Student: The target is a sporulation protein of the YlmC/YmxH family, from Eubacteriaceae, and the sequence may be one domain of it. The binder is an antibody Fv, a heavy-chain and a light-chain variable domain.
Target sequence: MRWQELKNREIIDVSTGERLGLLGDCDLEFDPKSGQILKLLIPEIRGYLSFMSDKKFYSVSWDKIKKIGSDTVIIEK
Starting design, heavy-chain then light-chain: VH: EVQLVQSGAEVKKPGSSVKVSCKASGGTSKNYMDNWVRQAPGQGLEWMGGIAAEFGVTNYAQKFQGRVTITADESTSTAYMELSSLRSEDTAVYFCARNDLLKGPYLDIWGQGTMVTVSS VL: QSVLTQPPSASGTPGLRVTISCSGSSSNSGGPIINWYQHLPGTAPKLLIHSNNKRASGVPDRFSGSKSGTSASLAISGLQSEDEADYYCAAADSSQGTHVFGGGTKLTVL

Structure prediction before any mutation:
Amino acid sequence: MRWQELKNREIIDVSTGERLGLLGDCDLEFDPKSGQILKLLIPEIRGYLSFMSDKKFYSVSWDKIKKIGSDTVIIEK
Amino acid sequence: EVQLVQSGAEVKKPGSSVKVSCKASGGTSKNYMDNWVRQAPGQGLEWMGGIAAEFGVTNYAQKFQGRVTITADESTSTAYMELSSLRSEDTAVYFCARNDLLKGPYLDIWGQGTMVTVSS
Amino acid sequence: QSVLTQPPSASGTPGLRVTISCSGSSSNSGGPIINWYQHLPGTAPKLLIHSNNKRASGVPDRFSGSKSGTSASLAISGLQSEDEADYYCAAADSSQGTHVFGGGTKLTVL
Repeated sequence: MRWQELKNREIIDVSTGERLGLLGDCDLEFDPKSGQILKLLIPEIRGYLSFMSDKKFYSVSWDKIKKIGSDTVIIEK
Repeated sequence: EVQLVQSGAEVKKPGSSVKVSCKASGGTSKNYMDNWVRQAPGQGLEWMGGIAAEFGVTNYAQKFQGRVTITADESTSTAYMELSSLRSEDTAVYFCARNDLLKGPYLDIWGQGTMVTVSS
Repeated sequence: QSVLTQPPSASGTPGLRVTISCSGSSSNSGGPIINWYQHLPGTAPKLLIHSNNKRASGVPDRFSGSKSGTSASLAISGLQSEDEADYYCAAADSSQGTHVFGGGTKLTVL
């Protein structure tokens, strides 16, 4: 599966059902030796305010992904 | 057409516990969270906690941490809320309510409510 | 923890428009996303508006929601006597994995 196939999927926090943004707006942390994806970096500030401050990310371990659906990705923060 | 049907009214003494059930019927549901919300007489709605049993996730409001236990039995499509060390202030109507995790955090399906009365 | 503040009461005249406000304390995106519930005494609460301004299934179009900054509003046009109820705004708090309700607004139709 290619990252471009996932980028438009919406991230859902399993704790509440809240939308955390699009997967394509996230950054990734990976091990350059193995290529293993370690963390998903979800932007904390979106829209107008994101350009006025240093970019901040909420870090989620990759193994906290509970389900990858056709339109959604369910995570546990 | 999922419906949530709760167990019947209860009268309890202070210091005891109550366990309220919430059974889902009318179809198969996935990707949901069951929530517990109460209303004491003359008071507003108060979220107590919720469970997404499919994903092994349970959360509680800080006020109830340590007194409330929320569980589920997926084989019977039933969620449970147990409140211990009951006080007269726990007299309330207790609702279960469900949100579809794929739609949002809003509670679109509600049980009929269970009256719990705590009196000596 | 987020707090949602509502007026404790409101009143309106049949056929006219009434609004009920809900203000939240700070959040990352100019306030939390707001959902609205109607609660008729003796019944279960009912979802009216979700995601700030989306009507739930079966809700008449005379109910509408809006949000500007940290302030949200429920509007009821063509007010009817059956609209006399308690109204609650609500939001999720993903930082704590919780939900919060406003204190509720008792609407009287005069």
How does this design sit on the target?

Tutor: It sits mainly on the target's loop from Val14 to Arg19, and reaches neighbouring strands through Lys66, Lys67 and Ile74. Residues are counted sequentially along each chain.

The heavy-chain does much of the work. In its first binding loop, CDR-H1, Asn31 hydrogen-bonds to the target's Lys67 and Met33 packs on Ser15. In CDR-H2, Phe55 lies against Val14, Lys66 and Ile74. In CDR-H3, Leu101 packs on Val14, Leu102 on Ile74, and Pro105 on Gly17 and Glu18. From the light-chain, CDR-L3 adds Ala92 and His99 against Thr16, while Ser94 hydrogen-bonds to Asp13, Thr16 and Glu18.

All of this is computed: the structures are modelled, and binding effects are judged in silico from a model's own rating of the interface. Nothing is measured, so whether any design really binds is unknown.

Student: The first trial takes light-chain p.Ser29Asn, in CDR-L1. Is the target predicted to be bound less tightly after this edit?

Tutor: No, about equally tightly, by prediction. Ser29 has no steady contact with the target, and Asn29 only grazes the target's Ile45 and Leu49. Those neighbours are greasy, so a polar side chain probably has little to offer them. The baseline keeps Ser29.

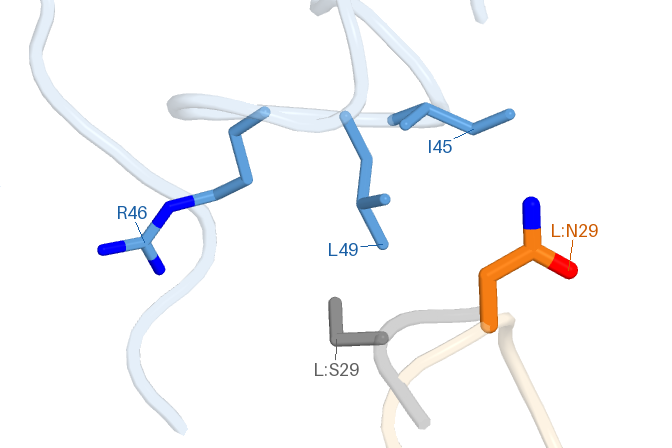
Light-chain p.Ser29Asn near the target's Ile45, Arg46 and Leu49, with the old side chain in gray, the new one in orange and the target's residues in blue. Here and below, any dashes link polar atoms that lie close in one sampled model; the text follows the consensus of the predictions, so the two can differ.

Student: The next trial is heavy-chain p.Asn31Gly, in CDR-H1. I would like to ask whether this edit is bad news for the predicted binding.

Tutor: Yes, it's bad news in the prediction. Asn31 hydrogen-bonds to the target's Lys67, and glycine has no side chain to do that. The likely cost is this lost polar contact, though the model gives no trustworthy placement for the variant. Asn31 stays.

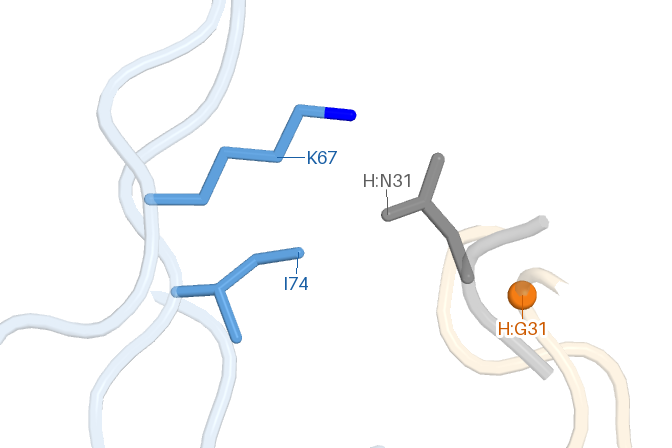
Heavy-chain p.Asn31Gly, shown with the target's Lys67 and Ile74.

Student: Same position, another residue: heavy-chain p.Asn31Asp. Does this variant show enhanced predicted affinity over the baseline?

Tutor: Yes, enhanced, as the model sees it. The hydrogen bond from Asn31 to the target's Lys67 gives way to a salt bridge from Asp31 to the same lysine. A negative charge facing a positive one plausibly suits this spot better than a neutral amide. Asp31 is carried forward into the baseline.

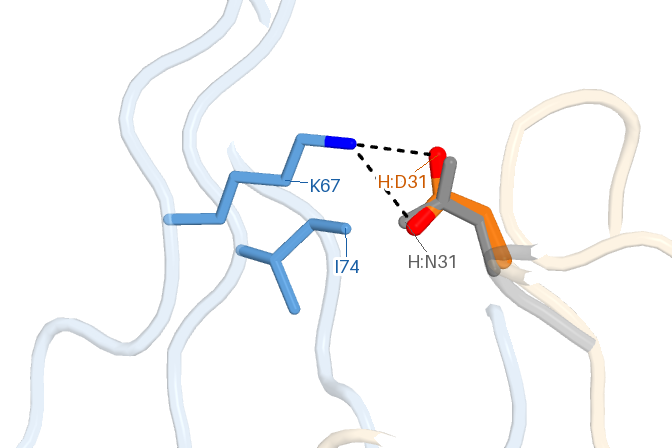
Heavy-chain p.Asn31Asp, shown with the target's Lys67 and Ile74.

Student: Now CDR-H3, with heavy-chain p.Gly104Gln. Is the target expected to be bound less tightly after it?

Tutor: Yes, much less tightly, according to the prediction. Gly104 lies close to the target's Thr16, Gly17 and Arg19 but makes only light contact. Gln104 brings a long side chain into that close quarter, and no reliable arrangement comes out of the model. Lack of room is a reasonable guess. Gly104 stays.

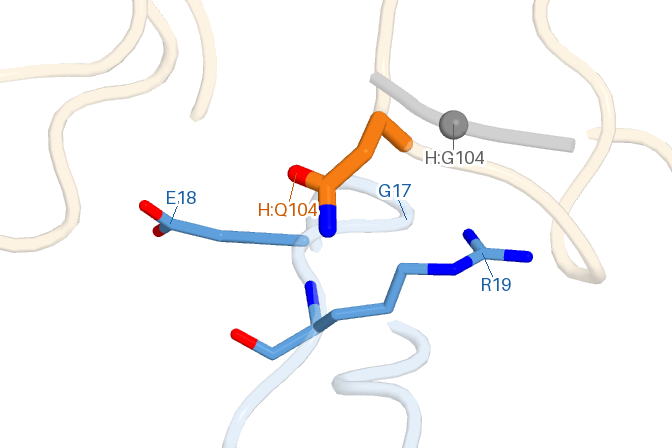
Heavy-chain p.Gly104Gln, with the variant laid onto the earlier design's pose, near the target's Gly17, Glu18 and Arg19.

Student: The next trial joins two edits, heavy-chain p.Asp31Tyr + light-chain p.Ser29Leu. Are they bad news for the predicted binding?

Tutor: Yes, the pair is predicted to be bad news. Tyr31 cannot keep the salt bridge that Asp31 makes with the target's Lys67, because it lacks the negative charge. Light-chain Ser29 has no steady contact to lose. That points towards position 31, but the edits come together, and neither new residue is placed with confidence, so the blame can't be assigned. Both are dropped.

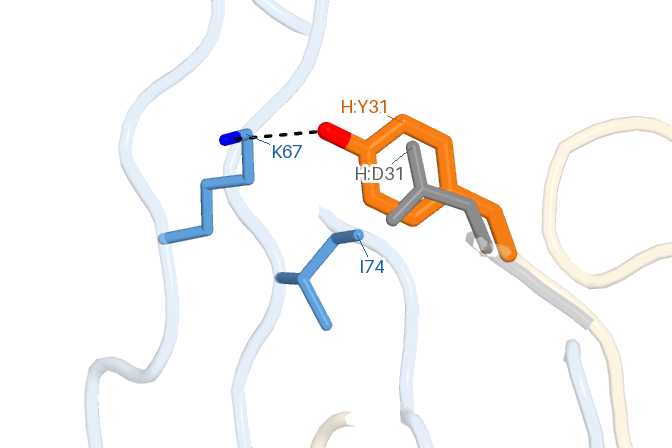
Heavy-chain p.Asp31Tyr, shown with the target's Lys67 and Ile74.

Student: Back to CDR-H3, with heavy-chain p.Gly104Tyr. Does this variant show enhanced predicted affinity over the baseline?

Tutor: No, strongly diminished, by prediction. Gly104 again starts with only slight contact to the target's Thr16, Gly17 and Arg19. Tyr104 is bulky as well as aromatic, and the model can't place it dependably. As with glutamine, size is the likeliest objection. The baseline is unchanged.

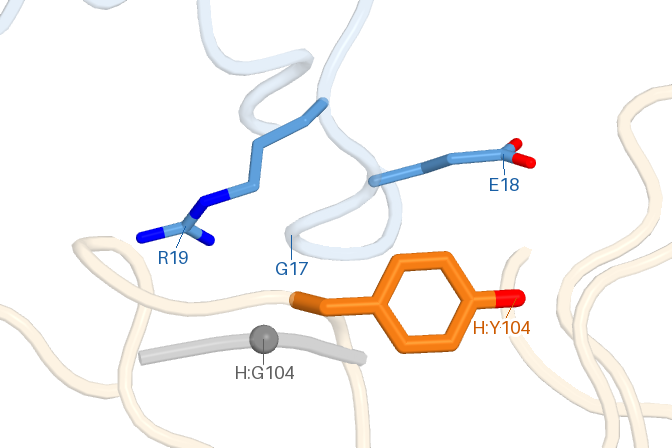
Heavy-chain p.Gly104Tyr, with the variant laid onto the earlier design's pose, near the target's Gly17, Glu18 and Arg19.

Student: Heavy-chain p.Leu102Trp is next, also in CDR-H3. Is the target predicted to be bound less tightly after this edit?

Tutor: Yes, far less tightly in the model's view. In the baseline, Leu102 packs on the target's Thr72, and its backbone hydrogen-bonds to Arg19. Trp102 is also hydrophobic but much larger, so bulk may be the trouble. With no dependable pose for the variant, that stays an inference. Leu102 remains.

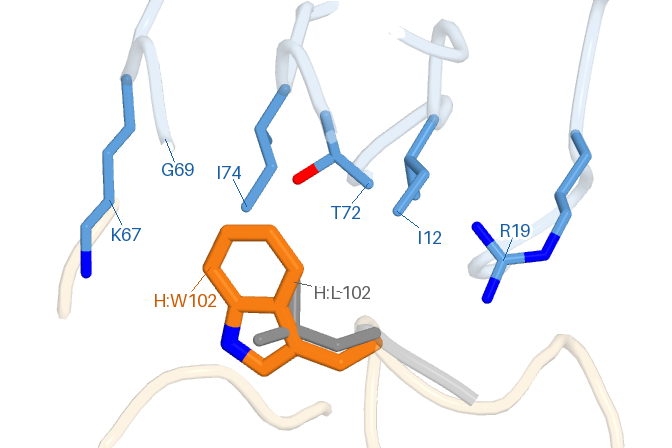
Heavy-chain p.Leu102Trp, shown with the target's Ile12, Arg19, Lys67, Gly69, Thr72 and Ile74.

Student: The next trial is heavy-chain p.Gly104Leu. I would like to know whether it is bad news for the predicted binding.

Tutor: Yes, it's predicted to be bad news, though the drop is smaller than with glutamine or tyrosine. Here the model does show where the residue goes: Leu104 packs on the target's Glu10 and Asp71, and its backbone hydrogen-bonds to Asp71. The whole binder takes up a different pose, perhaps because the original one has no space for the side chain. New contacts don't guarantee a better interface. Gly104 stays.

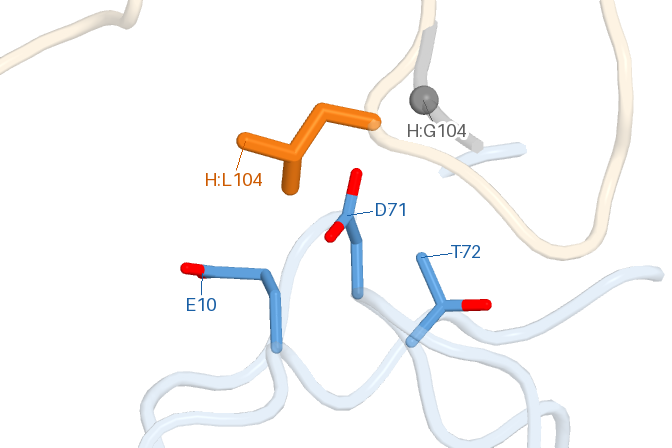
Heavy-chain p.Gly104Leu, with the old binder laid onto the new pose, near the target's Glu10, Asp71 and Thr72.

Student: On the light-chain, p.Ala92Gly falls in CDR-L3. Does it show enhanced predicted affinity over the baseline?

Tutor: No, diminished, the prediction says. Ala92 packs its small side chain on the target's Thr16. Glycine removes that side chain, and the variant's placement is uncertain. Losing even a small packing contact may matter here. Ala92 is kept.

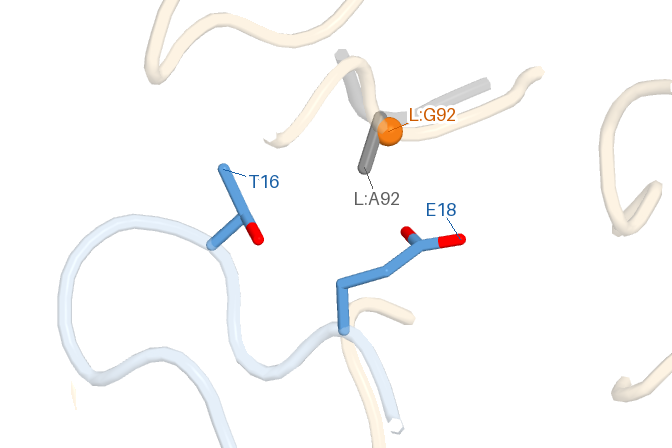
Light-chain p.Ala92Gly, shown with the target's Thr16 and Glu18.

Student: Two more CDR-L3 edits come together: light-chain p.Gly97Glu + p.Thr98Asp. Is the target expected to be bound less tightly after them?

Tutor: Yes, much less tightly, by prediction. Gly97 brushes the target's Ser15 and Thr16, and Thr98 brushes Thr16. The edits add two negative charges to a loop that already meets the target's acidic Asp13 and Glu18, so repulsion is plausible. The model settles on no clear arrangement, and the two effects can't be separated. Neither edit is kept.

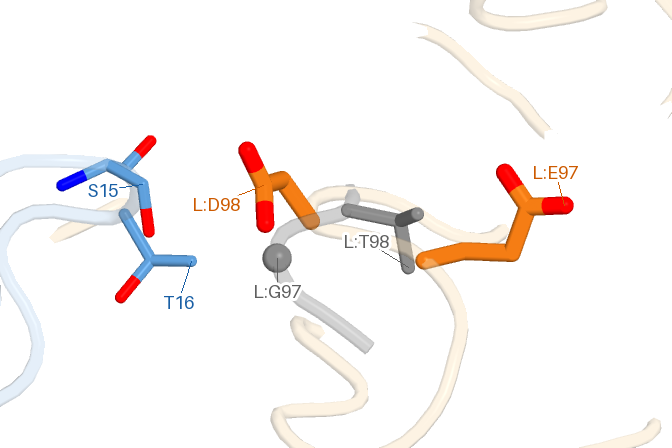
Light-chain p.Gly97Glu + p.Thr98Asp, shown with the target's Ser15 and Thr16.

Student: Heavy-chain p.Met33Lys returns to CDR-H1. Is this edit bad news for the predicted binding?

Tutor: No, it's good news, as predicted. Met33 only packs on the target's Ser15. Lys33 still packs there, and its side chain also hydrogen-bonds to the backbone of Ser15. The added polar contact is a likely reason for the gain. Lys33 joins Asp31 in the baseline.

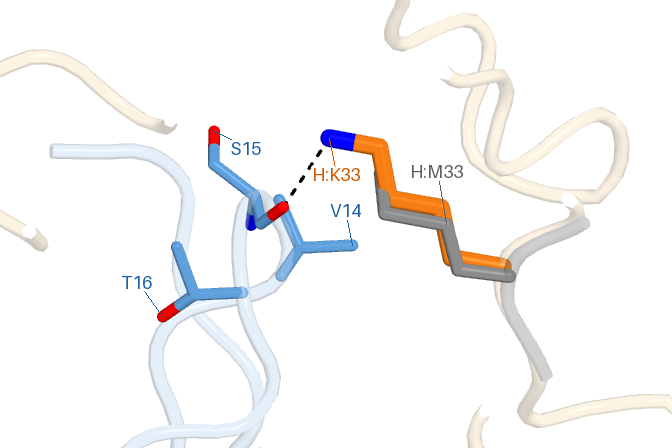
Heavy-chain p.Met33Lys, shown with the target's Val14, Ser15 and Thr16.

Student: The next trial pairs heavy-chain p.Leu101Met + p.Lys103Gln, both in CDR-H3. Does this variant show enhanced predicted affinity over the baseline?

Tutor: No, strongly diminished in the prediction. Leu101 packs on the target's Val14, and its backbone hydrogen-bonds to Arg19; Lys103 has only a light touch on Arg19. Methionine is still hydrophobic and glutamine still polar, so simple chemistry doesn't explain so large a drop. No firm pose is available, and the edits aren't separated. Both original residues stay.

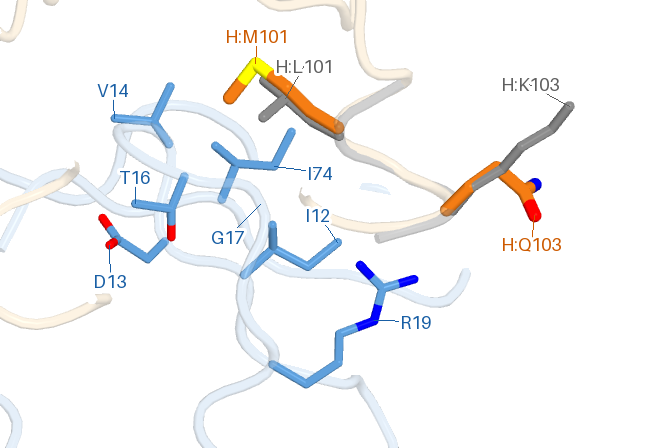
Heavy-chain p.Leu101Met + p.Lys103Gln, with the variant laid onto the earlier design's pose, near the target's Ile12, Asp13, Val14, Thr16, Gly17, Arg19 and Ile74.

Student: Another pair spans the chains: heavy-chain p.Leu102Asn + light-chain p.Ala92Asn. Is the target predicted to be bound less tightly after them?

Tutor: Yes, far less tightly, by the model's estimate. Yet Asn102 keeps the backbone hydrogen bond to the target's Arg19 and swaps packing on Thr72 for a hydrogen bond. Asn92 still packs on Thr16 and adds a hydrogen bond to Glu18. Against that, light-chain Ser94 loses its hydrogen bonds to Asp13 and Thr16. Those losses may contribute, but they don't clearly account for the size of the fall, nor show which edit is responsible. Leu102 and Ala92 stay.

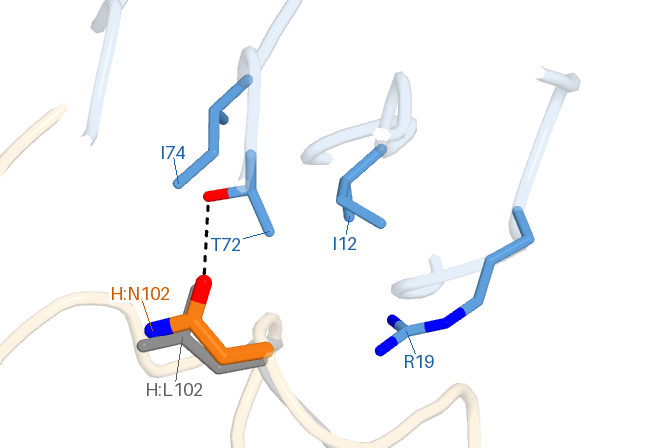
Heavy-chain p.Leu102Asn, shown with the target's Ile12, Arg19, Thr72 and Ile74.

Student: The next pair is heavy-chain p.Pro105Thr + light-chain p.Gly97Lys, in CDR-H3 and CDR-L3. Are these edits bad news for the predicted binding?

Tutor: No, together they're predicted to be good news. Pro105 packs on the target's Thr16, Gly17 and Glu18; Thr105 keeps the last two. Gly97 barely meets the target, whereas Lys97 packs on Ser15 and its side chain hydrogen-bonds to the backbone of Lys77. The new lysine contacts are the more obvious gain, but no trial tests either edit alone. Both enter the baseline.

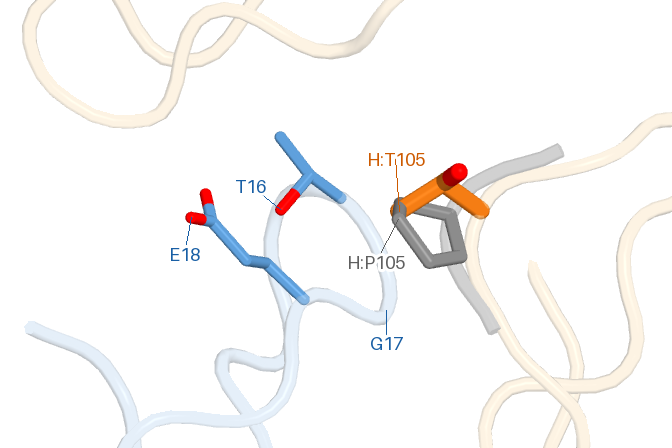
Heavy-chain p.Pro105Thr, shown with the target's Thr16, Gly17 and Glu18.

Student: In CDR-H2, the next edit is heavy-chain p.Phe55Asp. Does it show enhanced predicted affinity over the baseline?

Tutor: No, greatly diminished, by prediction. Phe55 packs on the target's Val14, Lys66, Lys67 and Ile74. Aspartate gives up that broad hydrophobic surface, and its charge evidently doesn't make up for it in the model, even with two lysines nearby. The variant has no well-defined pose. Phe55 stays.

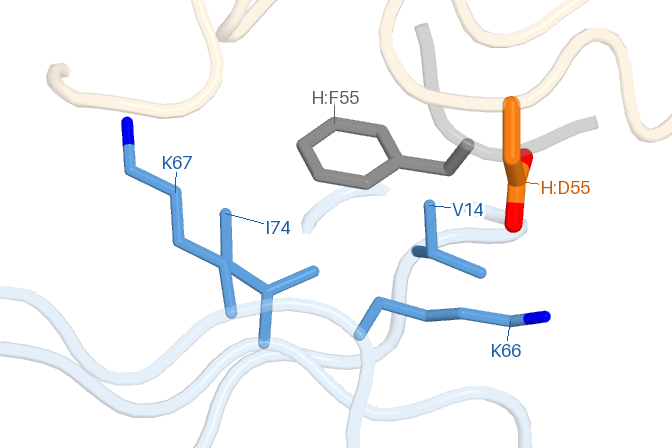
Heavy-chain p.Phe55Asp, with the variant laid onto the earlier design's pose, near the target's Val14, Lys66, Lys67 and Ile74.

Student: Heavy-chain p.Lys33Asn revisits CDR-H1. Is the target expected to be bound less tightly after it?

Tutor: No, about equally tightly, the model suggests. Lys33 packs on the target's Ser15 and hydrogen-bonds to its backbone. Asn33 hydrogen-bonds to the backbone of both Val14 and Ser15, while light-chain Ser94 gains packing on Glu18 and a backbone hydrogen bond to it. Both side chains are polar and can serve this stretch, which may be why they come out level. The baseline keeps Lys33.

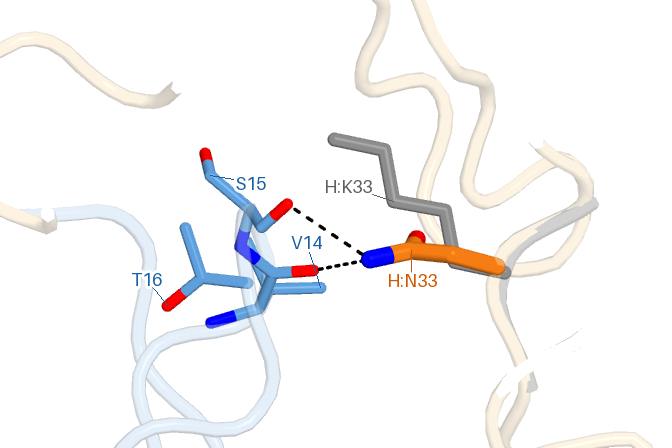
Heavy-chain p.Lys33Asn, shown with the target's Val14, Ser15 and Thr16.

Student: The next trial is light-chain p.Gly31Asn + p.Ser95Thr, in CDR-L1 and CDR-L3. Are they bad news for the predicted binding?

Tutor: They're neither good nor bad, by prediction. None of the residues, old or new, has a steady contact with the target, so a flat result is unsurprising. The baseline stays as it is.

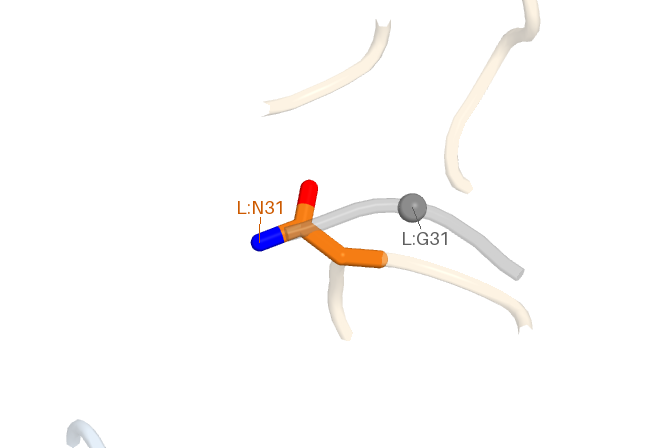
Light-chain p.Gly31Asn, with no target residue close enough to be drawn.

Student: Then light-chain p.Ser95Thr on its own. Does it show enhanced predicted affinity over the baseline?

Tutor: No, comparable, as far as the model can tell. Neither Ser95 nor Thr95 holds a steady target contact. Neighbouring Ser94 does lose its hydrogen bonds to the target's Asp13 and Thr16, yet the prediction hardly moves, and the contacts don't explain why. Ser95 stays.

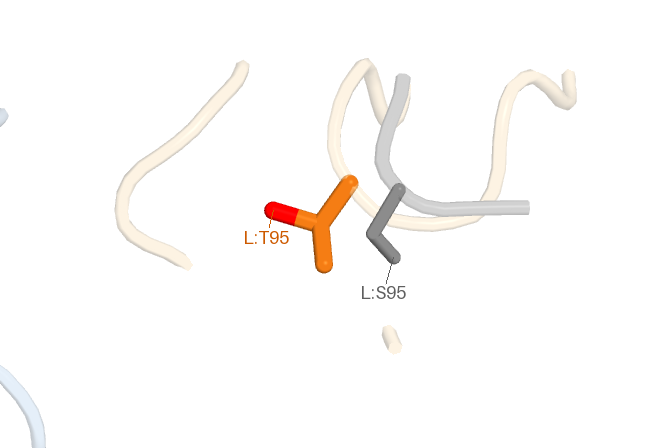
Light-chain p.Ser95Thr, with no target residue close enough to be drawn.

Student: Which design is the overall best, and what does it carry?

Tutor: It is the baseline set by the p.Pro105Thr + p.Gly97Lys pair. It holds heavy-chain p.Asn31Asp + p.Met33Lys + p.Pro105Thr and light-chain p.Gly97Lys. It is predicted to be far better than the starting design, with moderate confidence in the modelled interface.
Final design, heavy-chain then light-chain: VH: EVQLVQSGAEVKKPGSSVKVSCKASGGTSKDYKDNWVRQAPGQGLEWMGGIAAEFGVTNYAQKFQGRVTITADESTSTAYMELSSLRSEDTAVYFCARNDLLKGTYLDIWGQGTMVTVSS VL: QSVLTQPPSASGTPGLRVTISCSGSSSNSGGPIINWYQHLPGTAPKLLIHSNNKRASGVPDRFSGSKSGTSASLAISGLQSEDEADYYCAAADSSQKTHVFGGGTKLTVL

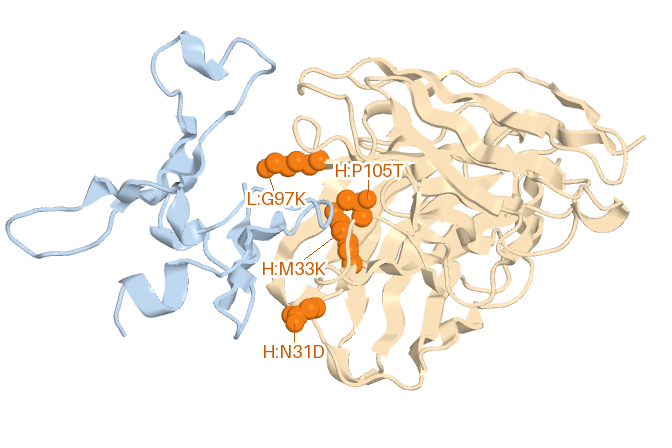
The whole final complex, with the target in pale blue, the binder in pale orange and the side chains that differ from the start as orange spheres.

Student: So what does this target want from a binder?

Tutor: The predictions favor matching each part of the surface with its own chemistry. Heavy-chain position 31 wants a negative charge for the target's Lys67. Position 33 wants a polar side chain that can hydrogen-bond to the backbone around Ser15; lysine and asparagine do about equally well. Position 55 favors the broad, hydrophobic phenylalanine over aspartate, beside Val14, Ile74 and the two lysines.

In CDR-H3, glycine at 104 is the clearest requirement: all three larger replacements are predicted to be worse. Leucine at 102 is favored over tryptophan, while asparagine there is tested only alongside another edit. Leu101 and Lys103 are best kept together, since their separate roles are unknown.

On the light-chain, Ala92 is favored over glycine. Lysine at 97 looks promising, but its gain is shared with Thr105 on the heavy-chain. Acids at 97 and 98 are best avoided as a pair. Positions 31 and 95 offer little to gain from the edits tried, and so does asparagine at 29.

The broader lesson is to count contacts with caution: some variants gain them and are still predicted to bind worse.